Target, a DUF732 domain-containing protein from Geodermatophilaceae (possibly a single domain of it): MAACGGEADEEAVQTAPAAEPAEPTEPYDVYLEEMDSAGLTPEVKPDEAVSVAGNTCDNTLPEMREFLTTMQTLYTGTEYDHFLEGRAYFIDAYCPNIRVVYDAATEAVAGVIVPPAGS

Starting nanobody: QVQLVESGGGLVQAGGSLRLSCAASGRTFSIGVSAWFRQAPGKEREFVAAVFRNGFLIYADSVKGRFTISRDNAKNTVFLQMNSLKPEDTAVYYCAALVFVYDDGDLSADVYWGQGTQVTVSS

Modelled complex:
Amino acid sequence: MAACGGEADEEAVQTAPAAEPAEPTEPYDVYLEEMDSAGLTPEVKPDEAVSVAGNTCDNTLPEMREFLTTMQTLYTGTEYDHFLEGRAYFIDAYCPNIRVVYDAATEAVAGVIVPPAGS
Amino acid sequence: QVQLVESGGGLVQAGGSLRLSCAASGRTFSIGVSAWFRQAPGKEREFVAAVFRNGFLIYADSVKGRFTISRDNAKNTVFLQMNSLKPEDTAVYYCAALVFVYDDGDLSADVYWGQGTQVTVSS
């Protein structure tokens, strides 16, 4: 279904304006779609999402490392792996700019910190 | 280097409430996370609730809406308010303190445990 970029100025009439694809615009719905596609059960409930985002999206690298180390202590093997993947989808939906901090923290918690190239 | 003492456990009827306390001593400034776990007979210990130094809270799904963790920093004490108790909440409840350890770029946590306090919920 042709969505948005097909508006034609030369005819001045668009016959299918309401056919734009319905993509999720709310961050929580984006998160749910990614979780469902991955076969994971959302661990962040709708009424928690703002609070979780408020705490997560402001984390510095050290704060994120401590959070992930705590979760690794609280969860066992597969639970932790599922938590990590699910939280990545949540961050991508609510504050994608923090994803680079999150990825760095997951690597550091695993006990390997790769030095920057050329440092 | 952190000692933890739980109190407040006991016998309560289903639907009732209890408030657990965990008093910390020693190098309490080092505690990054305070947590509650529980272990029912014949089962593995499971996470219940945690509070981070910065105030962030985490609850296990089985207790959300019924249990509240809180902290009194002046008294170095962490509380677990347990409402709407069910027989399946019967367990020994353990307080835990996580102290983060940075070692040559690696981060881990030392975990200190209390002795536990029995909570029994009768139907």
């Amino acid at each position: 279904m042709a969505a948005c970029g097909g508006e034609a100025d030369e005819e001045a009439v668009q016959t299918a304006p309401a056919a734009e694809p319905a993509e999720p615009t709310e961050p929580y719905d984006v998160y749910l779609e990614e979780m469902d596609s991955a076969g994971l059960t959302p661990e962040v409930k709708p009424d928690e999402a703002v609070s979780v985002a408020g705490n997560t999206c402001d984390n510095t690298l050290p704060e994120m490392r401590e959070f992930l180390t705590t979760m690794q202590t609280l969860y066992t093997g597969t639970e932790y792996d599922h938590f990590l993947e699910g939280r990545a989808y949540f961050i991508d939906a609510y504050c994608p700019n923090i994803r680079v901090v999150y990825d760095a923290a997951t690597e550091a918690v695993a006990g390997v910190i790769v030095p920057p190239a050329g440092s | 280097q952190v000692q933890l003492v739980e109190s407040g456990g006991g016998l309560v009827q289903a639907g009732g409430s209890l408030r657990l306390s965990c008093a910390a001593s020693g190098r309490t400034f080092s505690i990054g996370v305070s947590a509650w776990f529980r272990q029912a007979p014949g089962k593995e210990r499971e996470f219940v609730a945690a509070v981070f130094r910065n105030g962030f809270l985490i609850y296990a799904d089985s207790v959300k809406g019924r249990f509240t963790i809180s902290r009194d920093n002046a008294k170095n004490t962490v509380f677990l308010q347990m409402n709407s108790l069910k027989p399946e909440d019967t367990a020994v409840y353990y307080c835990a303190a996580l102290v983060f350890v940075y070692d040559d770029g690696d981060l881990s946590a030392d975990v200190y445990w209390g002795q536990g306090t029995q909570v029994t919920v009768s139907s």

The site was mostly helical, centered on target residues R65 to L74, with E48, V52 and N55 alongside and loops at the edges. Numbering runs sequentially along each chain and follows no antibody scheme. All structures and effects on binding were computed from models of the complex, and none was measured.

At the start, the binder's CDR3 covered target R65, E66, T69, T70 and T73, using L98, F100, Y102, L107 and the backbone of G105. In CDR2, F52 lay against target F67 and T70, F56 against V52, N55 and F67, and I58 against M71. V33 in CDR1 also met target T70. From the framework, F37 and F47 rested on target L74, and K64 formed a salt bridge with target E48.

The first mutant, Y102H with G105W and L107W, gave a large predicted loss against the starting design. H102 kept a hydrogen bond to target E66 but not the tyrosine's packing, and W105 lost the backbone hydrogen bond to target R65. Leucine 107 had spanned target R65, E66 and T69, whereas tryptophan met P62 and R65. Two bulky rings may have been more than this part of CDR3 could seat.

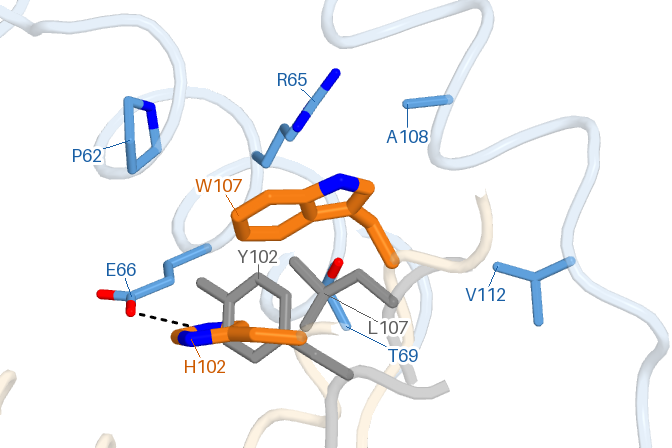
L107W and Y102H near target P62, R65, E66 and T69, with old side chains gray, new ones orange and target residues blue. Here and below, any dashes link polar atoms that lie close in one sampled model; a bond that most other predictions lack is treated as absent in the text.

S34T, D106E and S108T together were predicted to be harmless, though no improvement, and the starting design stayed. Position 34 in CDR1 had no stable contact with either side chain, while 106 and 108 in CDR3 still only grazed target R65 and T69, respectively. These conservative changes at the margin left the contacts as they were.

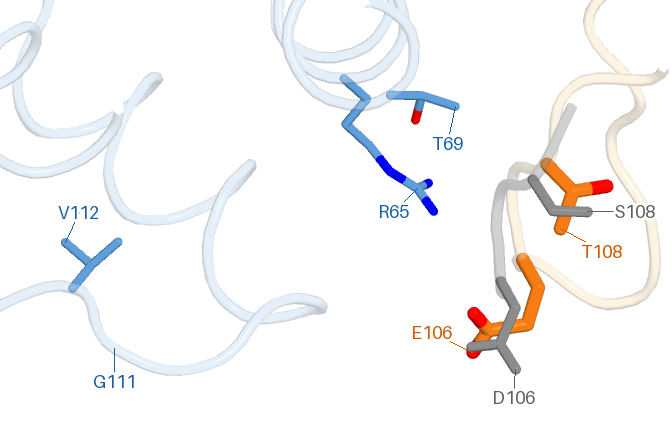
D106E and S108T beside target R65 and T69.

Predicted affinity fell sharply with F56L, L98G and L107S. The mutant could not be placed reliably on the target. The original residues had covered three target patches: V52, N55 and F67; T70 and T73; and R65, E66 and T69. Shrinking all three probably removed too much nonpolar surface.

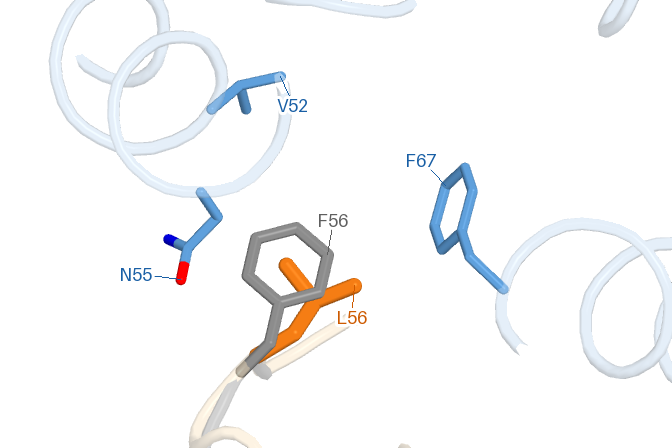
F56L near target V52, N55 and F67, with the mutant laid onto the earlier design's pose.

The pair Y102I and D106F was computed to be unfavorable. Isoleucine, with neither ring nor hydroxyl, gave up both the packing and the hydrogen bond to target E66. F106 reached target G111 and V112, but binder L107 came off T69. The new peripheral contact apparently did not repay what was lost on the central helix.

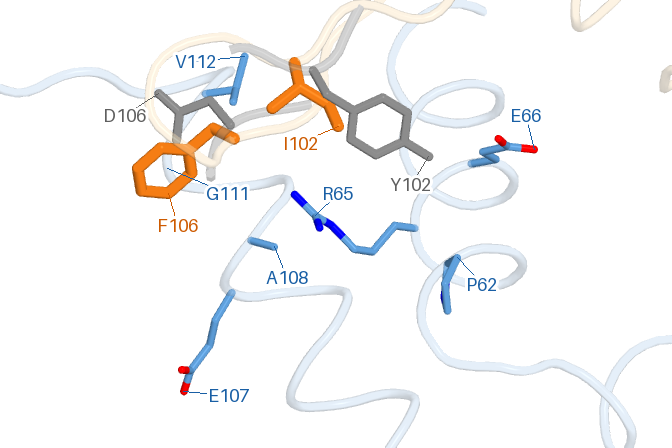
D106F and Y102I with target R65, E66, G111 and V112.

Combining L107N with V111P was predicted to be very harmful. No dependable binding arrangement emerged. Asparagine put a polar amide where leucine had lain along target R65, E66 and T69. Binder V111 had only brushed target T73, but proline restricts the backbone and could have distorted CDR3.

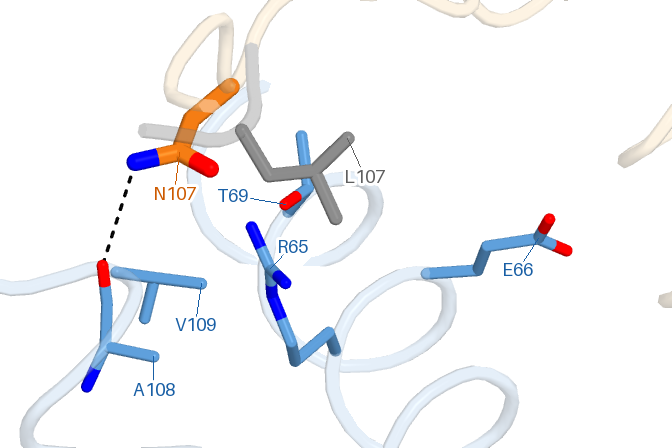
L107N beside target R65, E66 and T69.

F52Y, L98I and L107P produced a predicted loss. Y52 still met target F67 and T70, but I98 kept only T73, losing T70, and P107 kept R65 and E66 without T69. The missing contacts suggested that the two leucines reached the target's threonines better than their replacements did.

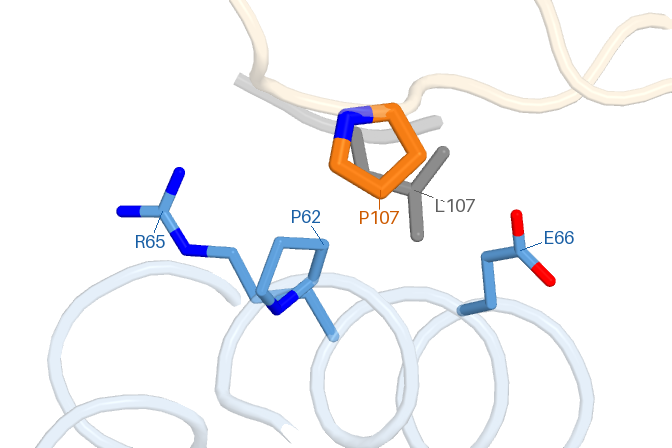
L107P near target P62, R65 and E66, with the old binder laid onto the new pose.

The mutant carrying L98V, D106W and S108G was computed to be strongly unfavorable. Its position on the target was uncertain, so new contacts could not be read. Valine shortened a side chain that had reached target T70 and T73, while a large ring and a flexible glycine on either side of binder L107 may have unsettled the loop.

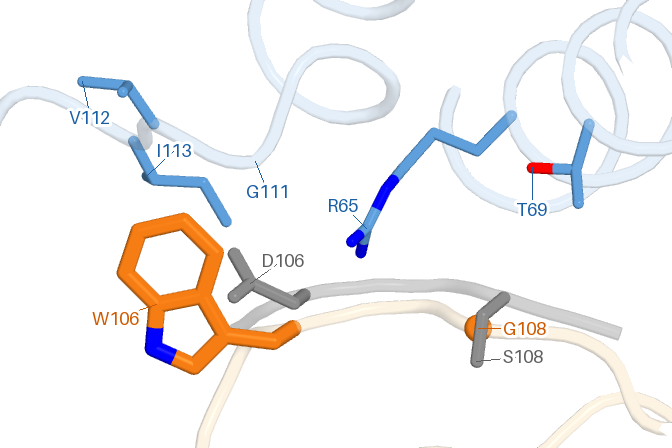
D106W and S108G near target R65, T69 and V112, with the mutant overlaid on the earlier design's pose.

A large predicted loss followed V33A, F100I and G105A. Again the model found no convincing placement. Binder V33 had touched target T70, and F100 had covered E66 and T69, so smaller side chains plausibly weakened the hold on that helix. The effect of alanine at 105 could not be separated from theirs.

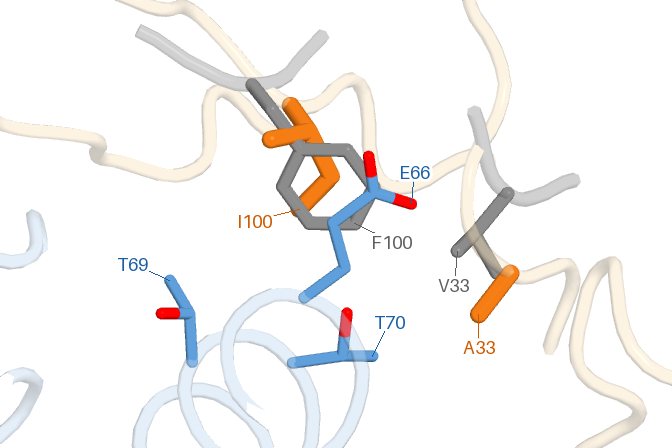
F100I and V33A with target E66, T69 and T70.

With F100W, Y102R and G105E, predicted affinity fell. W100 stayed on target E66 and exchanged packing on T69 for a hydrogen bond to T70. R102 made a salt bridge with target E66 in place of the tyrosine's hydrogen bond and packing, and E105 kept the backbone bond to R65. Polar pairs must compete with water, which may explain why they did not make up for the lost packing.

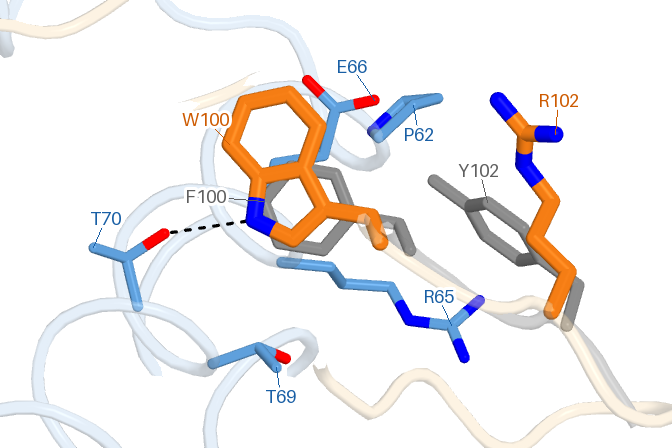
F100W and Y102R beside target E66, T69 and T70.

Y102H with G105Y was predicted to be harmful. Y105 preserved the backbone hydrogen bond to target R65, so that bond did not require glycine. H102, however, scarcely reached target E66. The shorter ring was a plausible cause, though the added bulk at 105 could also have contributed.

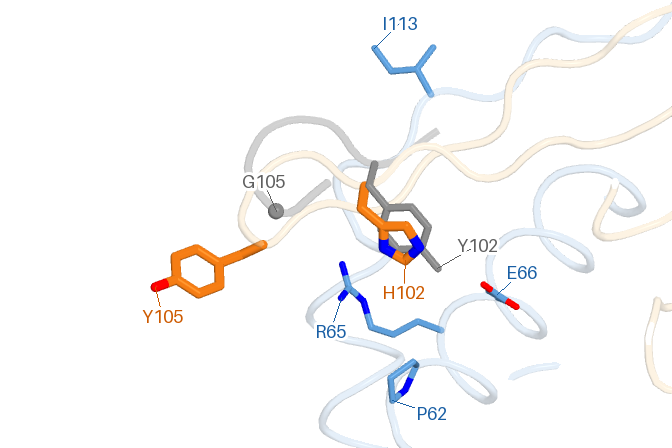
Y102H and G105Y near target R65 and E66.

F52M and A109I brought a predicted gain, and this mutant became the best design so far. Methionine retained the contacts with target F67 and T70. Alanine 109 had only skimmed target T69 and T73, whereas isoleucine packed against T69 and T70, whose methyl groups suit an aliphatic partner. Elsewhere, binder R53 gained a salt bridge with target E66 and binder W113 met G118, while L98 left target T70 and F100 left T69. Filling the space at 109 was a likely source of the gain, but neither change was tested alone.

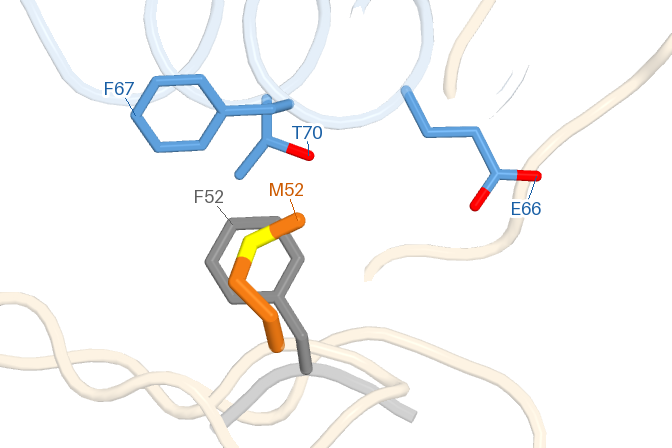
F52M with target E66, F67 and T70.

Made on that new background, L98D, L107I and V111S were computed to be highly unfavorable. The complex could not be modelled with confidence. Aspartate placed a charge where leucine had met target T73, probably a costly group to shield from water. Isoleucine at 107 stayed nonpolar but branched differently, and its own effect was unresolved.

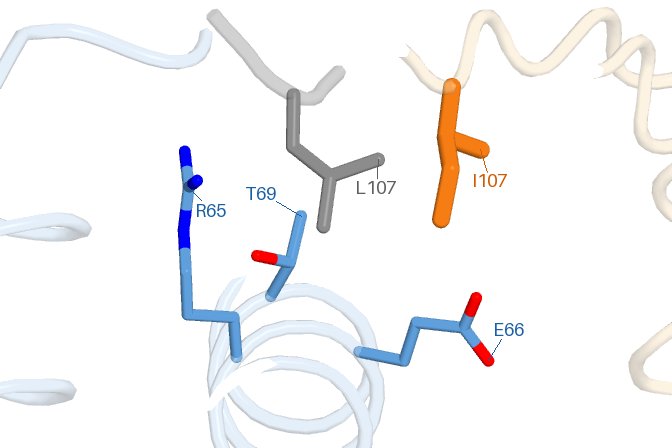
L107I near target R65, E66 and T69, with the mutant laid onto the earlier design's pose.

Predicted affinity dropped steeply for L98Y with L107E. Y98 packed against target T70 and T73 and hydrogen bonded to T73. E107 formed a salt bridge with target R65 and a hydrogen bond to T69, but no longer packed on E66 or T69. Binder F100 regained target T69, while M52 lost T70 and W113 lost G118. The contacts did not readily explain so large a loss, but added polar bonds were evidently no guarantee of improvement.

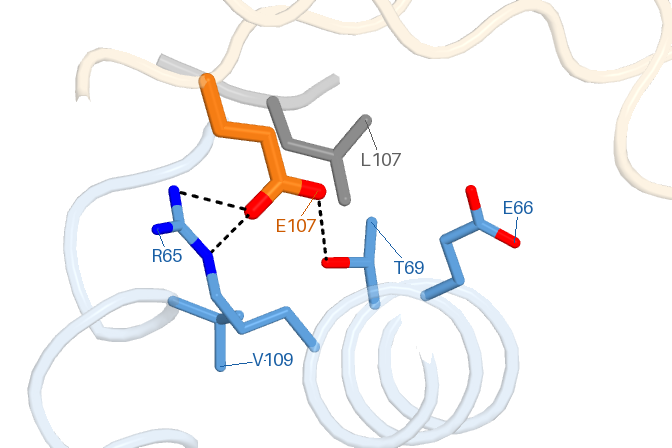
L107E beside target R65, E66 and T69.

F29D, G32A and I58V were predicted to be helpful, and all three entered the best design so far. Neither CDR1 position had a stable target contact before or after. Isoleucine 58 had by then touched target F67 and M71, and valine kept only M71. Binder N54 gained a hydrogen bond to target N55 and I109 reached T73, while M52 lost T70 and the R53 salt bridge disappeared. The binder may have settled a little differently, but these mixed shifts singled out no cause.

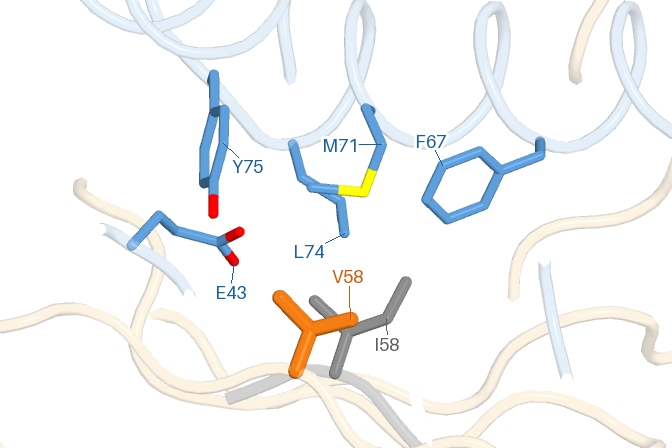
I58V among target F67, M71, L74 and Y75.

Predicted affinity rose with M52F, Y59H and G105D, which were carried forward. The restored phenylalanine covered target F67 and T70, where methionine had been left with F67 alone, and binder I109 moved from target T73 back to T70. H59 made no steady contact. D105 kept the backbone bond to target R65, and its charge may have suited that arginine, although no salt bridge appeared. The result hinted that methionine had not driven the earlier gain.

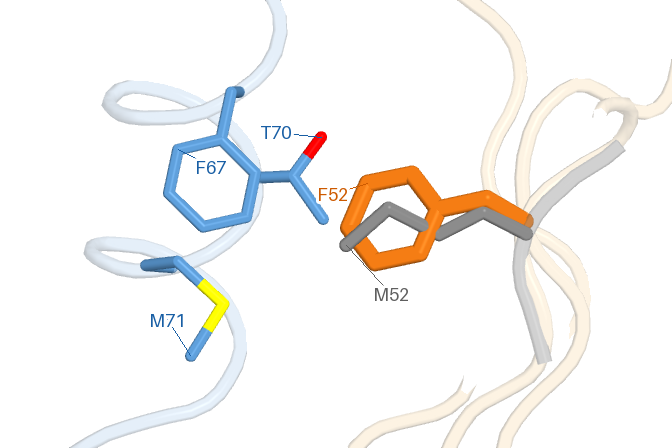
M52F with target F67, T70 and M71.

The double change F52D and F100D gave a large predicted loss against this design. No reliable placement remained. One ring had covered target F67 and T70, and the other had lain on E66. Aspartates removed both surfaces and presumably set one negative charge against a nonpolar patch and another beside a glutamate.

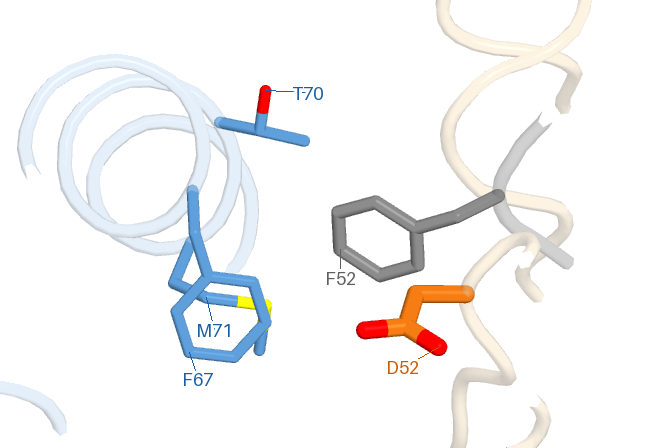
F52D near target F67, T70 and M71.

F52Y, N54T and I109L were computed to be very unfavorable. Y52 added target M71 to F67 and T70, but T54 lost the hydrogen bond to N55, and L109 traded T70 for T73. Binder F37 and W113 both came away from target A117. These modest chemical changes may together have shifted the binder enough to disturb its framework contacts.

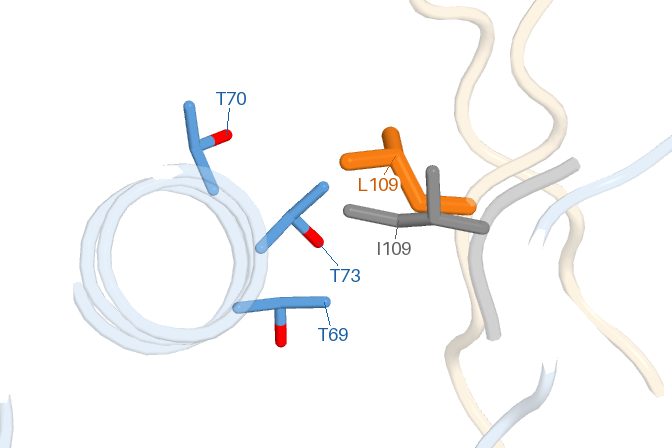
I109L beside target T69, T70 and T73.

The best design overall came from the M52F, Y59H and G105D mutant. It differed from the start by F29D, G32A, I58V, Y59H, G105D and A109I, and it showed a large predicted gain with a confidently modelled interface.

Final nanobody: QVQLVESGGGLVQAGGSLRLSCAASGRTDSIAVSAWFRQAPGKEREFVAAVFRNGFLVHADSVKGRFTISRDNAKNTVFLQMNSLKPEDTAVYYCAALVFVYDDDDLSIDVYWGQGTQVTVSS

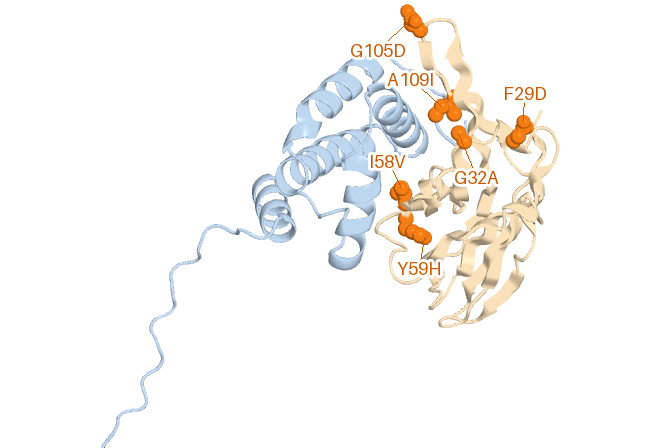
The final complex, with the target pale blue, the binder pale orange and side chains that differ from the start as orange spheres.

The predictions favored a binder that laid well-fitted nonpolar side chains along the target helix from R65 to L74. In CDR3, that meant L107 across target R65, E66 and T69, I109 on T69 and T70, L98 on T73, and the rings of F100 and Y102 on E66, with the tyrosine also hydrogen bonding. Position 105 bonded to target R65 through its backbone and accepted aspartate. In CDR2, the favored set was F52 on target F67 and T70, F56 on V52 and N55, a small aliphatic residue at 58 on M71, and N54 bonded to N55. Binder V33 supported the contact with target T70. The framework completed the interface, with F37 and F47 on target L74, R45 and W113 at A117, and K64 paired with E48.

Every mutant that replaced binder L98, F100, Y102 or L107 was a predicted loss, as were those with tyrosine or aspartate at 52, although changes always came in groups and individual blame remained uncertain. On that evidence, the predictions favored keeping these side chains, filling spare room beside the target's threonines, and avoiding trades of central packing for charges or extra hydrogen bonds, even opposite target R65 and E66.